Nanobody design against a DUF5615 domain-containing protein from Thermus

A tryptophan on a helix is the most distinctive residue of this site on the target, a DUF5615 domain-containing protein from Thermus. All structures and binding outcomes here come from computation, and none has been measured.

Target sequence: MKILVDMNLSPRWPKVLREAGHEAIWWKEVGAINAPDQALFAWAKEHGYIVLTADLDFPHLLALTGENGPSVLLLRLAYPEPPEATPWVLAALTTHKETLEKGAIAVIGPEKTRLRLLPLR

Starting nanobody: QVQLVESGGGLVQPGGSLRLSCVASGFPFLGLKLDAMGWFRQAPGKEREGLSLILMDRDGRTSYSDSVKGRFTISRDNAKNTVYLQMNSLKPEDTAVYYCVAIGTRGLESYNYWGQGTQVTVSS

Predicted structure:
Amino acid sequence: MKILVDMNLSPRWPKVLREAGHEAIWWKEVGAINAPDQALFAWAKEHGYIVLTADLDFPHLLALTGENGPSVLLLRLAYPEPPEATPWVLAALTTHKETLEKGAIAVIGPEKTRLRLLPLR
Amino acid sequence: QVQLVESGGGLVQPGGSLRLSCVASGFPFLGLKLDAMGWFRQAPGKEREGLSLILMDRDGRTSYSDSVKGRFTISRDNAKNTVYLQMNSLKPEDTAVYYCVAIGTRGLESYNYWGQGTQVTVSS
Repeated sequence: MKILVDMNLSPRWPKVLREAGHEAIWWKEVGAINAPDQALFAWAKEHGYIVLTADLDFPHLLALTGENGPSVLLLRLAYPEPPEATPWVLAALTTHKETLEKGAIAVIGPEKTRLRLLPLR
Repeated sequence: QVQLVESGGGLVQPGGSLRLSCVASGFPFLGLKLDAMGWFRQAPGKEREGLSLILMDRDGRTSYSDSVKGRFTISRDNAKNTVYLQMNSLKPEDTAVYYCVAIGTRGLESYNYWGQGTQVTVSS
């Protein structure tokens, strides 16, 4: 799958995801470092990327706009960094691949992952 | 109730091999589909580290962390709801408690279940 990693997460995420067979990019690699969250979000939707983040602003943007994408992987973990968080992210991308391709927010917690289909109402 | 039972841990010399097993049970009682199984480890004073995951679907796709890729191999026995971790070329830094994990899915929710762990010690 194609994953755009939010600049607020570890720079180790793109490497970890690429090694698992995903196309993963760090926002710094393709966009302006100071770009607003809305620009990152629009770029991800345009290019078919899933956004990996721990920032509630991205789910909030989806709720406000009512859009069908981009899909979001929201990390709600005490430590949202590799290597601790890696298996949960990889599992979600694999287990919920079809739902994420159609449009969803996946909230990844320490005990469960929950998906909300897009668009939000 | 979901249960994960690990076995196969122990003491091994550097360069040696070990095979861990994990048997999953109880998923149908909760209406859960067993979607994935995998292995984590935690060494003293370190963060818990994900090692490998295998899908429990028809394809059985696998993934590995950098730290074990090429040395460790995950596999499964679908009939027994069992996952294995073959650990080769073991090093002292592989010393840790190894945990089995299973992911059960119902609709739009996935639940993470953990075994109690099995100790692996790599030492002369």

Residues are numbered sequentially along each chain, not by an antibody scheme. At the start, binder F40, V101, N112 and W114 gather around that tryptophan, target W88. Of the binder's three variable loops, CDR1 and CDR2 touch the helical surface, while CDR3 runs alongside a target strand.

1. Q: What does Y to E at position 111, in the binder's CDR3, do?
A: The modelled interface deteriorates. Both side chains lie against target K112, and binder E109 gains a salt bridge to that lysine. The broad tyrosine ring may suit the lysine's hydrocarbon stem better than another negative charge does.

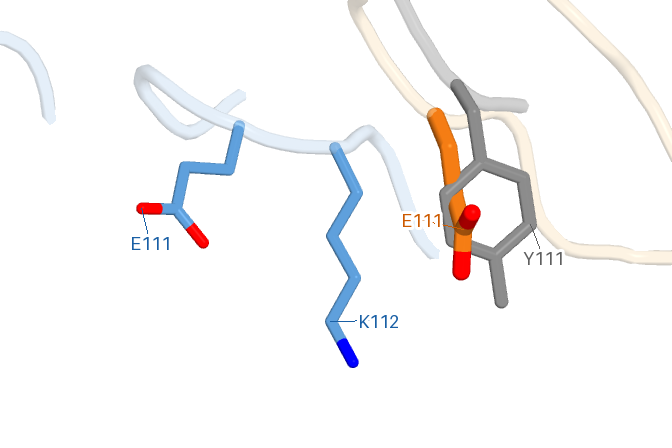
Y to E at position 111, with the old side chain gray, the new one orange and target E111 and K112 blue. These views use one predicted model apiece and draw its polar contacts as dashes; the text counts only contacts that most of the models share.

2. Q: How does N to E at position 112, in CDR3, fare?
A: It brings a large predicted loss. The asparagine touches target W88 and E111 and hydrogen bonds to the backbone of target P110 and E111. With glutamate, the binder cannot be placed reliably; a longer, charged side chain may fit poorly here.

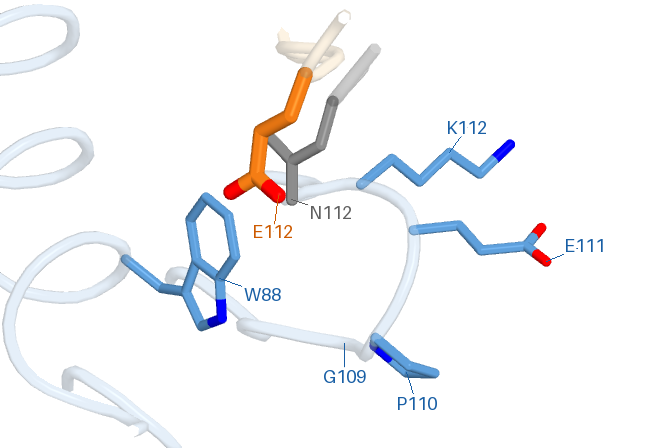
N to E at position 112, with target W88, G109, P110, E111 and K112.

3. Q: What follows from L to K at position 53, in CDR2?
A: This is predicted to weaken binding greatly. Leucine rests against target A91, whereas the lysine variant has no dependable bound arrangement. Burying a charge against this nonpolar patch is probably costly.

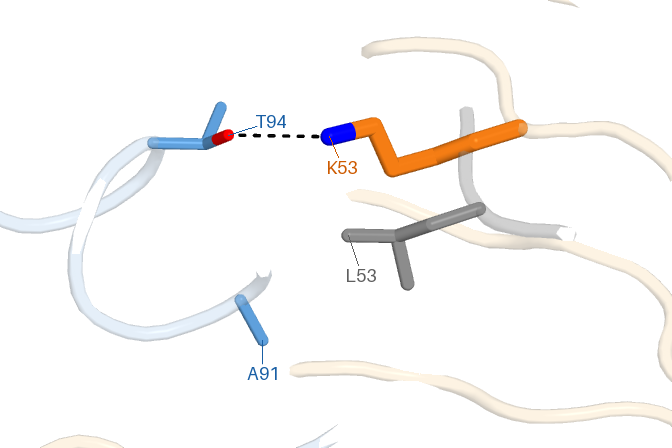
L to K at position 53, with target A91 and T94.

4. Q: What about S to L at position 110, in CDR3?
A: The replacement is computed to be highly unfavorable. Serine hydrogen bonds to target H96 and pairs its backbone with that of target T113. Leucine leaves the binder's placement uncertain, perhaps because it adds bulk and lacks the hydroxyl.

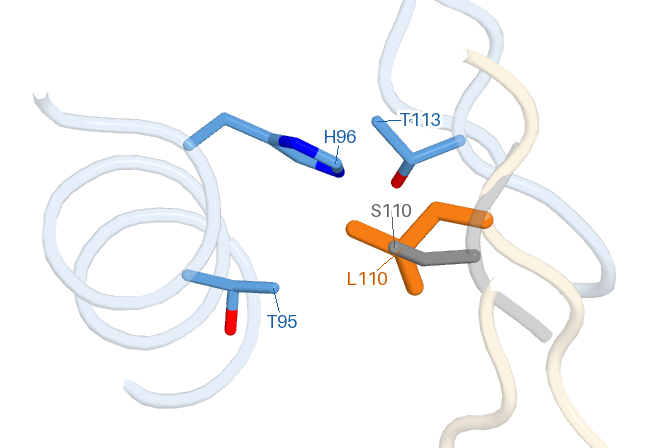
S to L at position 110, with target T95, H96 and T113.

5. Q: What happens with S to D at position 110 and Y to R at position 111?
A: The predicted loss is large. The original CDR3 pair engages target H96, K112 and T113, but the variant's complex is too uncertain to interpret. Either new charge could be responsible.

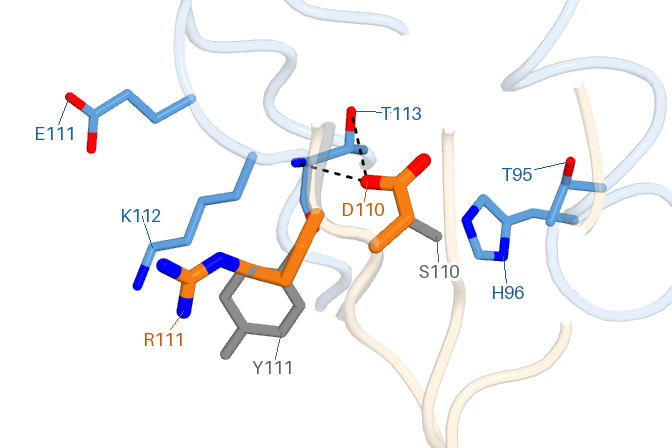
S to D at position 110 and Y to R at position 111, with target T95, H96, E111, K112 and T113.

6. Q: How do L to A at position 30, in CDR1, and R to K at position 58, in CDR2, fare?
A: The modelled interface improves, and both replacements enter the best design so far. Neither position touches the target consistently, before or after, so contacts do not explain the result.

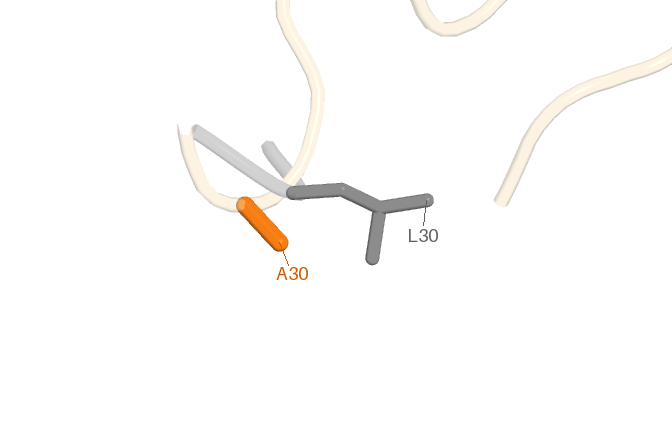
L to A at position 30, with no target residue near enough to draw.

7. Q: What comes of L to F at position 53, in CDR2, with L to W at position 108, in CDR3?
A: The pair is predicted to be harmful. Position 53 moves from target A91 to P87 and L90. Tryptophan keeps the backbone bond to target L115 and the contact with L117, but loses leucine's packing against L115. Although binder D35 and R61 gain hydrogen bonds to target T95 and A20, respectively, one or both rings may be too bulky.

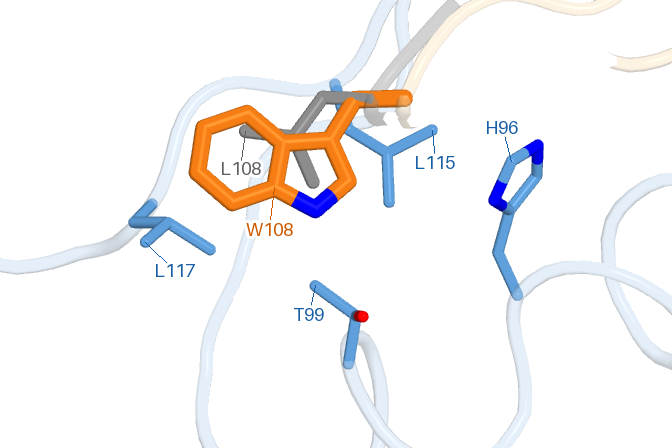
L to W at position 108, with target H96, T99, L115 and L117.

8. Q: What does G to A at position 104, in CDR3, do?
A: It gives a predicted gain and is carried forward. Neither residue holds a contact with the target, and binder E49 and L53 lose theirs with target P83 and A91, respectively. Alanine might stiffen the loop, but the contacts offer no explanation.

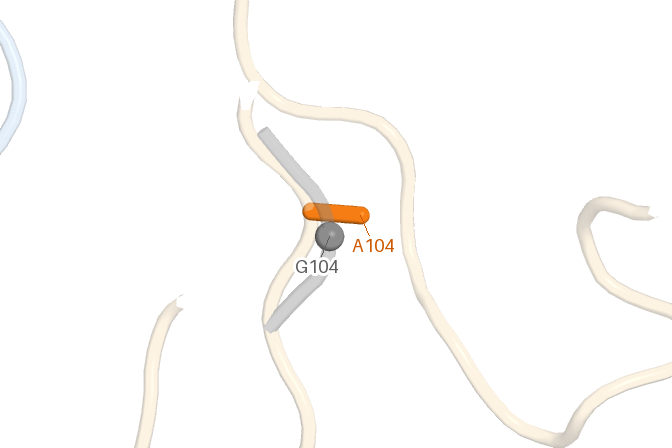
G to A at position 104, with no target residue near enough to draw.

9. Q: How does N to T at position 112, in CDR3, fare?
A: The modelled interface deteriorates sharply. Threonine retains asparagine's contacts with target W88, P110 and E111. Elsewhere, binder G50 loses its backbone bond to target P83, and binder T105 leaves target T95. The branched side chain may shift how the whole binder sits.

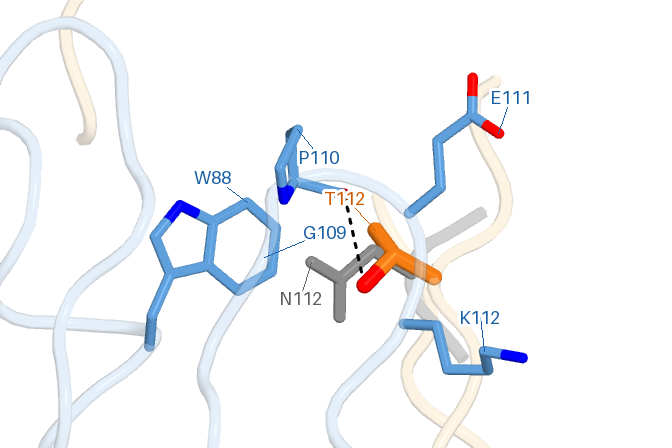
N to T at position 112, with target W88, G109, P110, E111 and K112.

10. Q: What about E to D at position 109 with S to A at position 110, both in CDR3?
A: Together they are predicted to weaken binding greatly. Glutamate lies against target R114 and serine bonds to target H96 and T113; the variant has no reliable placement. Shorter reach at 109 or the missing hydroxyl at 110 could matter.

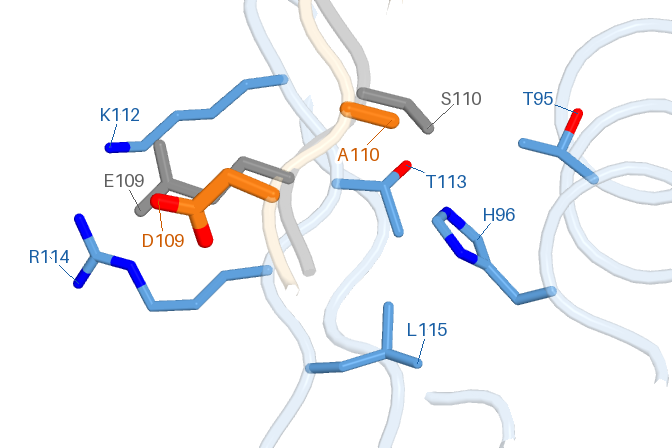
E to D at position 109 and S to A at position 110, with target T95, H96, K112, T113, R114 and L115.

11. Q: What follows from L to V at position 55, in CDR2, and G to E at position 107, in CDR3?
A: A large predicted loss follows. Valine still meets target T94, while glutamate loses glycine's faint contact with target H96. Binder L53 slips from target P87 to A91, binder G50 loses its bond to target P83, and binder D66 loses its salt bridge to target K15. Either replacement may displace the binder.

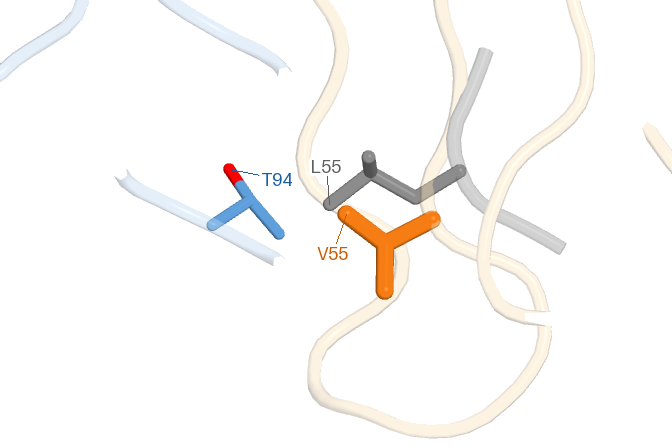
L to V at position 55, with target T94.

12. Q: How do V to L at position 101 and S to K at position 110, both in CDR3, fare?
A: They are computed to be strongly unfavorable. Valine sits against target W88 and serine bonds to target H96 and T113, but the new contacts cannot be read with confidence. Either larger side chain could crowd the interface.

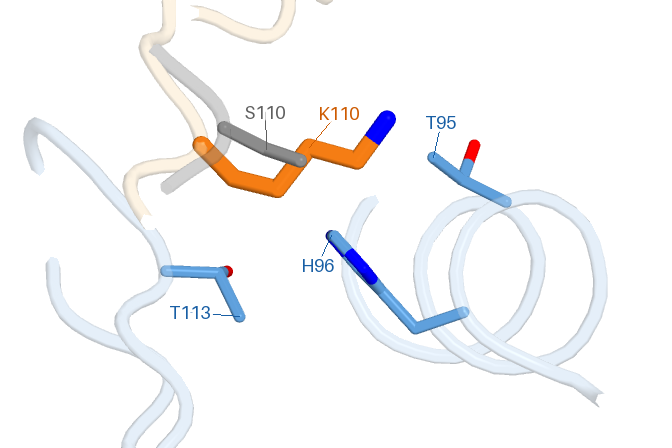
S to K at position 110, overlaid on the earlier design's pose, with target T95, H96 and T113.

13. Q: What if V to L at position 101 comes with Y to H at position 111?
A: The modelled interface deteriorates markedly. The two positions still touch target W88 and K112, respectively, and binder E109 gains a salt bridge to that lysine. However, binder D66 and K69 lose their bridges to target K15 and E19, suggesting a disturbance beyond CDR3.

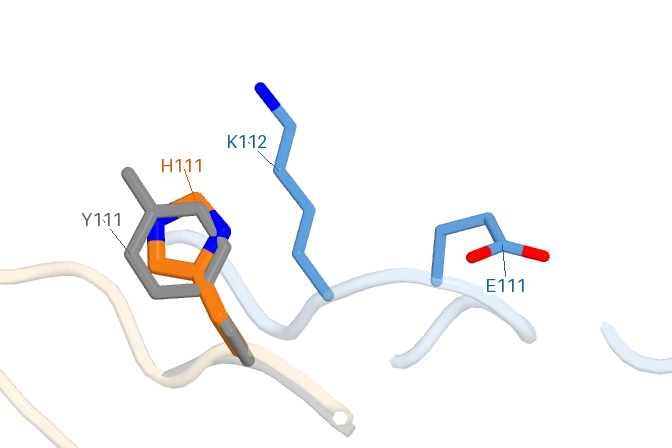
Y to H at position 111, with target E111 and K112.

14. Q: What happens with L to Y at position 53 and V to L at position 101?
A: The combination is predicted to be very harmful. Tyrosine keeps the contact with target P87 and adds L90, but leucine only grazes target P87 and W88, where valine packs against the tryptophan. Binder N112 gains a hydrogen bond to target G109, while binder G50 loses its own to target P83. Extra bulk may spoil the fit along the helix.

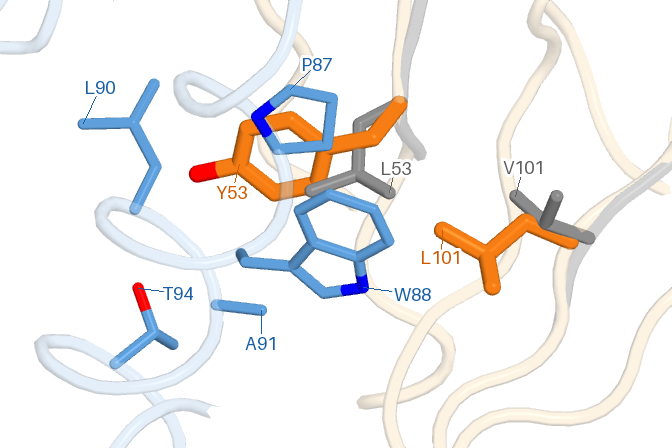
L to Y at position 53 and V to L at position 101, with target P87, W88, L90, A91 and T94.

15. Q: What comes of L to F at position 55 and R to S at position 61, both in CDR2?
A: They are predicted to strengthen binding, and both join the best design so far. Phenylalanine keeps leucine's contact with target T94 and adds A91, while serine gives up arginine's hydrogen bond to the backbone of target A20. Wider coverage of the helix is a plausible cause, though neither replacement is tested alone.

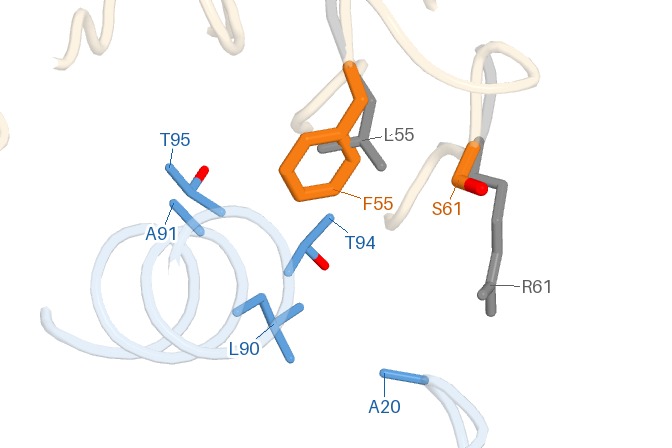
L to F at position 55 and R to S at position 61, with target A20, L90, A91, T94 and T95.

16. Q: How do I to F at position 103 and T to N at position 105, both in CDR3, fare?
A: The result is a predicted loss. Phenylalanine adds target P87 to isoleucine's contacts with W88 and A91, and position 105 stays against target T95. Despite further contacts elsewhere, binder V101 loses touch with target W88, perhaps pushed aside by the ring.

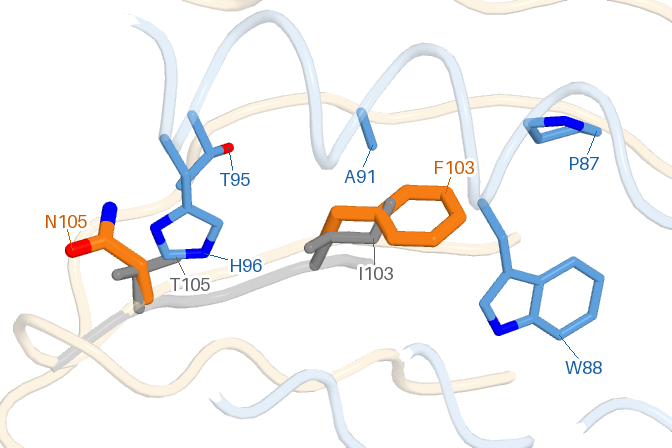
I to F at position 103 and T to N at position 105, with target P87, W88, A91, T95 and H96.

17. Q: What about L to E at position 108 with S to Y at position 110, both in CDR3?
A: Binding is predicted to weaken severely. Leucine covers target L115 and L117 and serine bonds to target H96 and T113, but no trustworthy complex emerges for the variant. A charge beside two leucines and a ring in serine's space are both plausible causes.

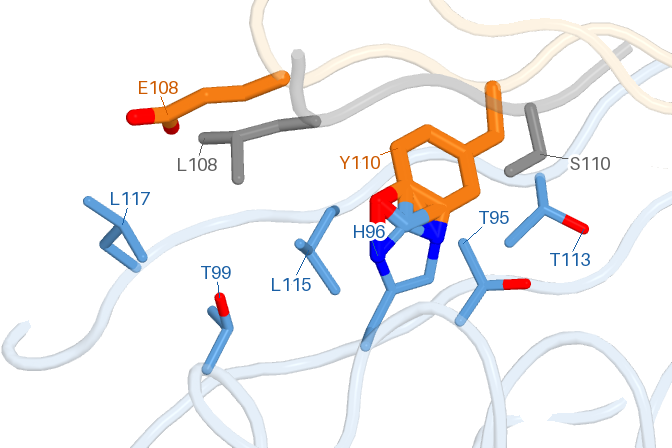
L to E at position 108 and S to Y at position 110, with target T95, H96, T99, T113, L115 and L117.

18. Q: What do K to R at position 58, in CDR2, and T to S at position 105, in CDR3, do?
A: They are predicted to be harmless but bring no clear gain, so neither is kept. Position 58 still has no lasting target contact. Serine, lacking threonine's methyl group, only brushes target T95, while binder F40 gains a contact with target E84.

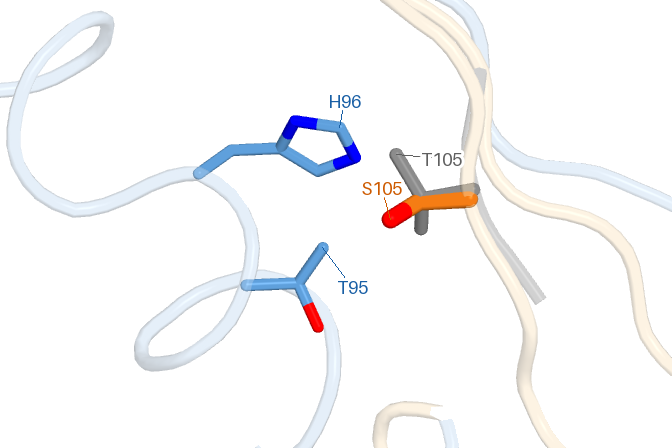
T to S at position 105, with target T95 and H96.

The best design overall carries L to A at position 30, L to F at position 55, R to K at position 58, R to S at position 61 and G to A at position 104. It shows a large predicted gain over the start, and its interface is modelled with confidence.

Final nanobody: QVQLVESGGGLVQPGGSLRLSCVASGFPFAGLKLDAMGWFRQAPGKEREGLSLIFMDKDGSTSYSDSVKGRFTISRDNAKNTVYLQMNSLKPEDTAVYYCVAIATRGLESYNYWGQGTQVTVSS

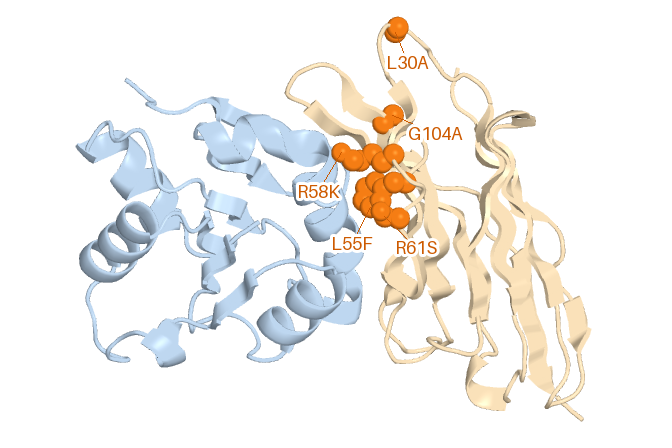
The final complex, with the target pale blue, the binder pale orange and side chains that differ from the start as orange spheres.

The predictions favor a close, largely nonpolar fit around target W88, supplied by binder F40, V101, I103 and W114. Nearby, binder L53 meets target P87, and binder F55 spans target A91 and T94. Along the target strand, they favor nonpolar leucine at binder position 108, small hydrogen-bonding serine at 110, aromatic tyrosine at 111 and neutral, polar asparagine at 112. Alanine is preferred to glycine at 104, even without a target contact.

Framework contacts also appear worth preserving: the backbone bond from binder G50 to target P83, and the salt bridges from binder D66 and K69 to target K15 and E19. The predictions argue against lysine at binder position 53, leucine at 110, glutamate at 111, and glutamate or threonine at 112. Other replacements at 110, rings at 53, 103 or 108, and leucine at 101 also accompany predicted losses, though they are tested only in combination.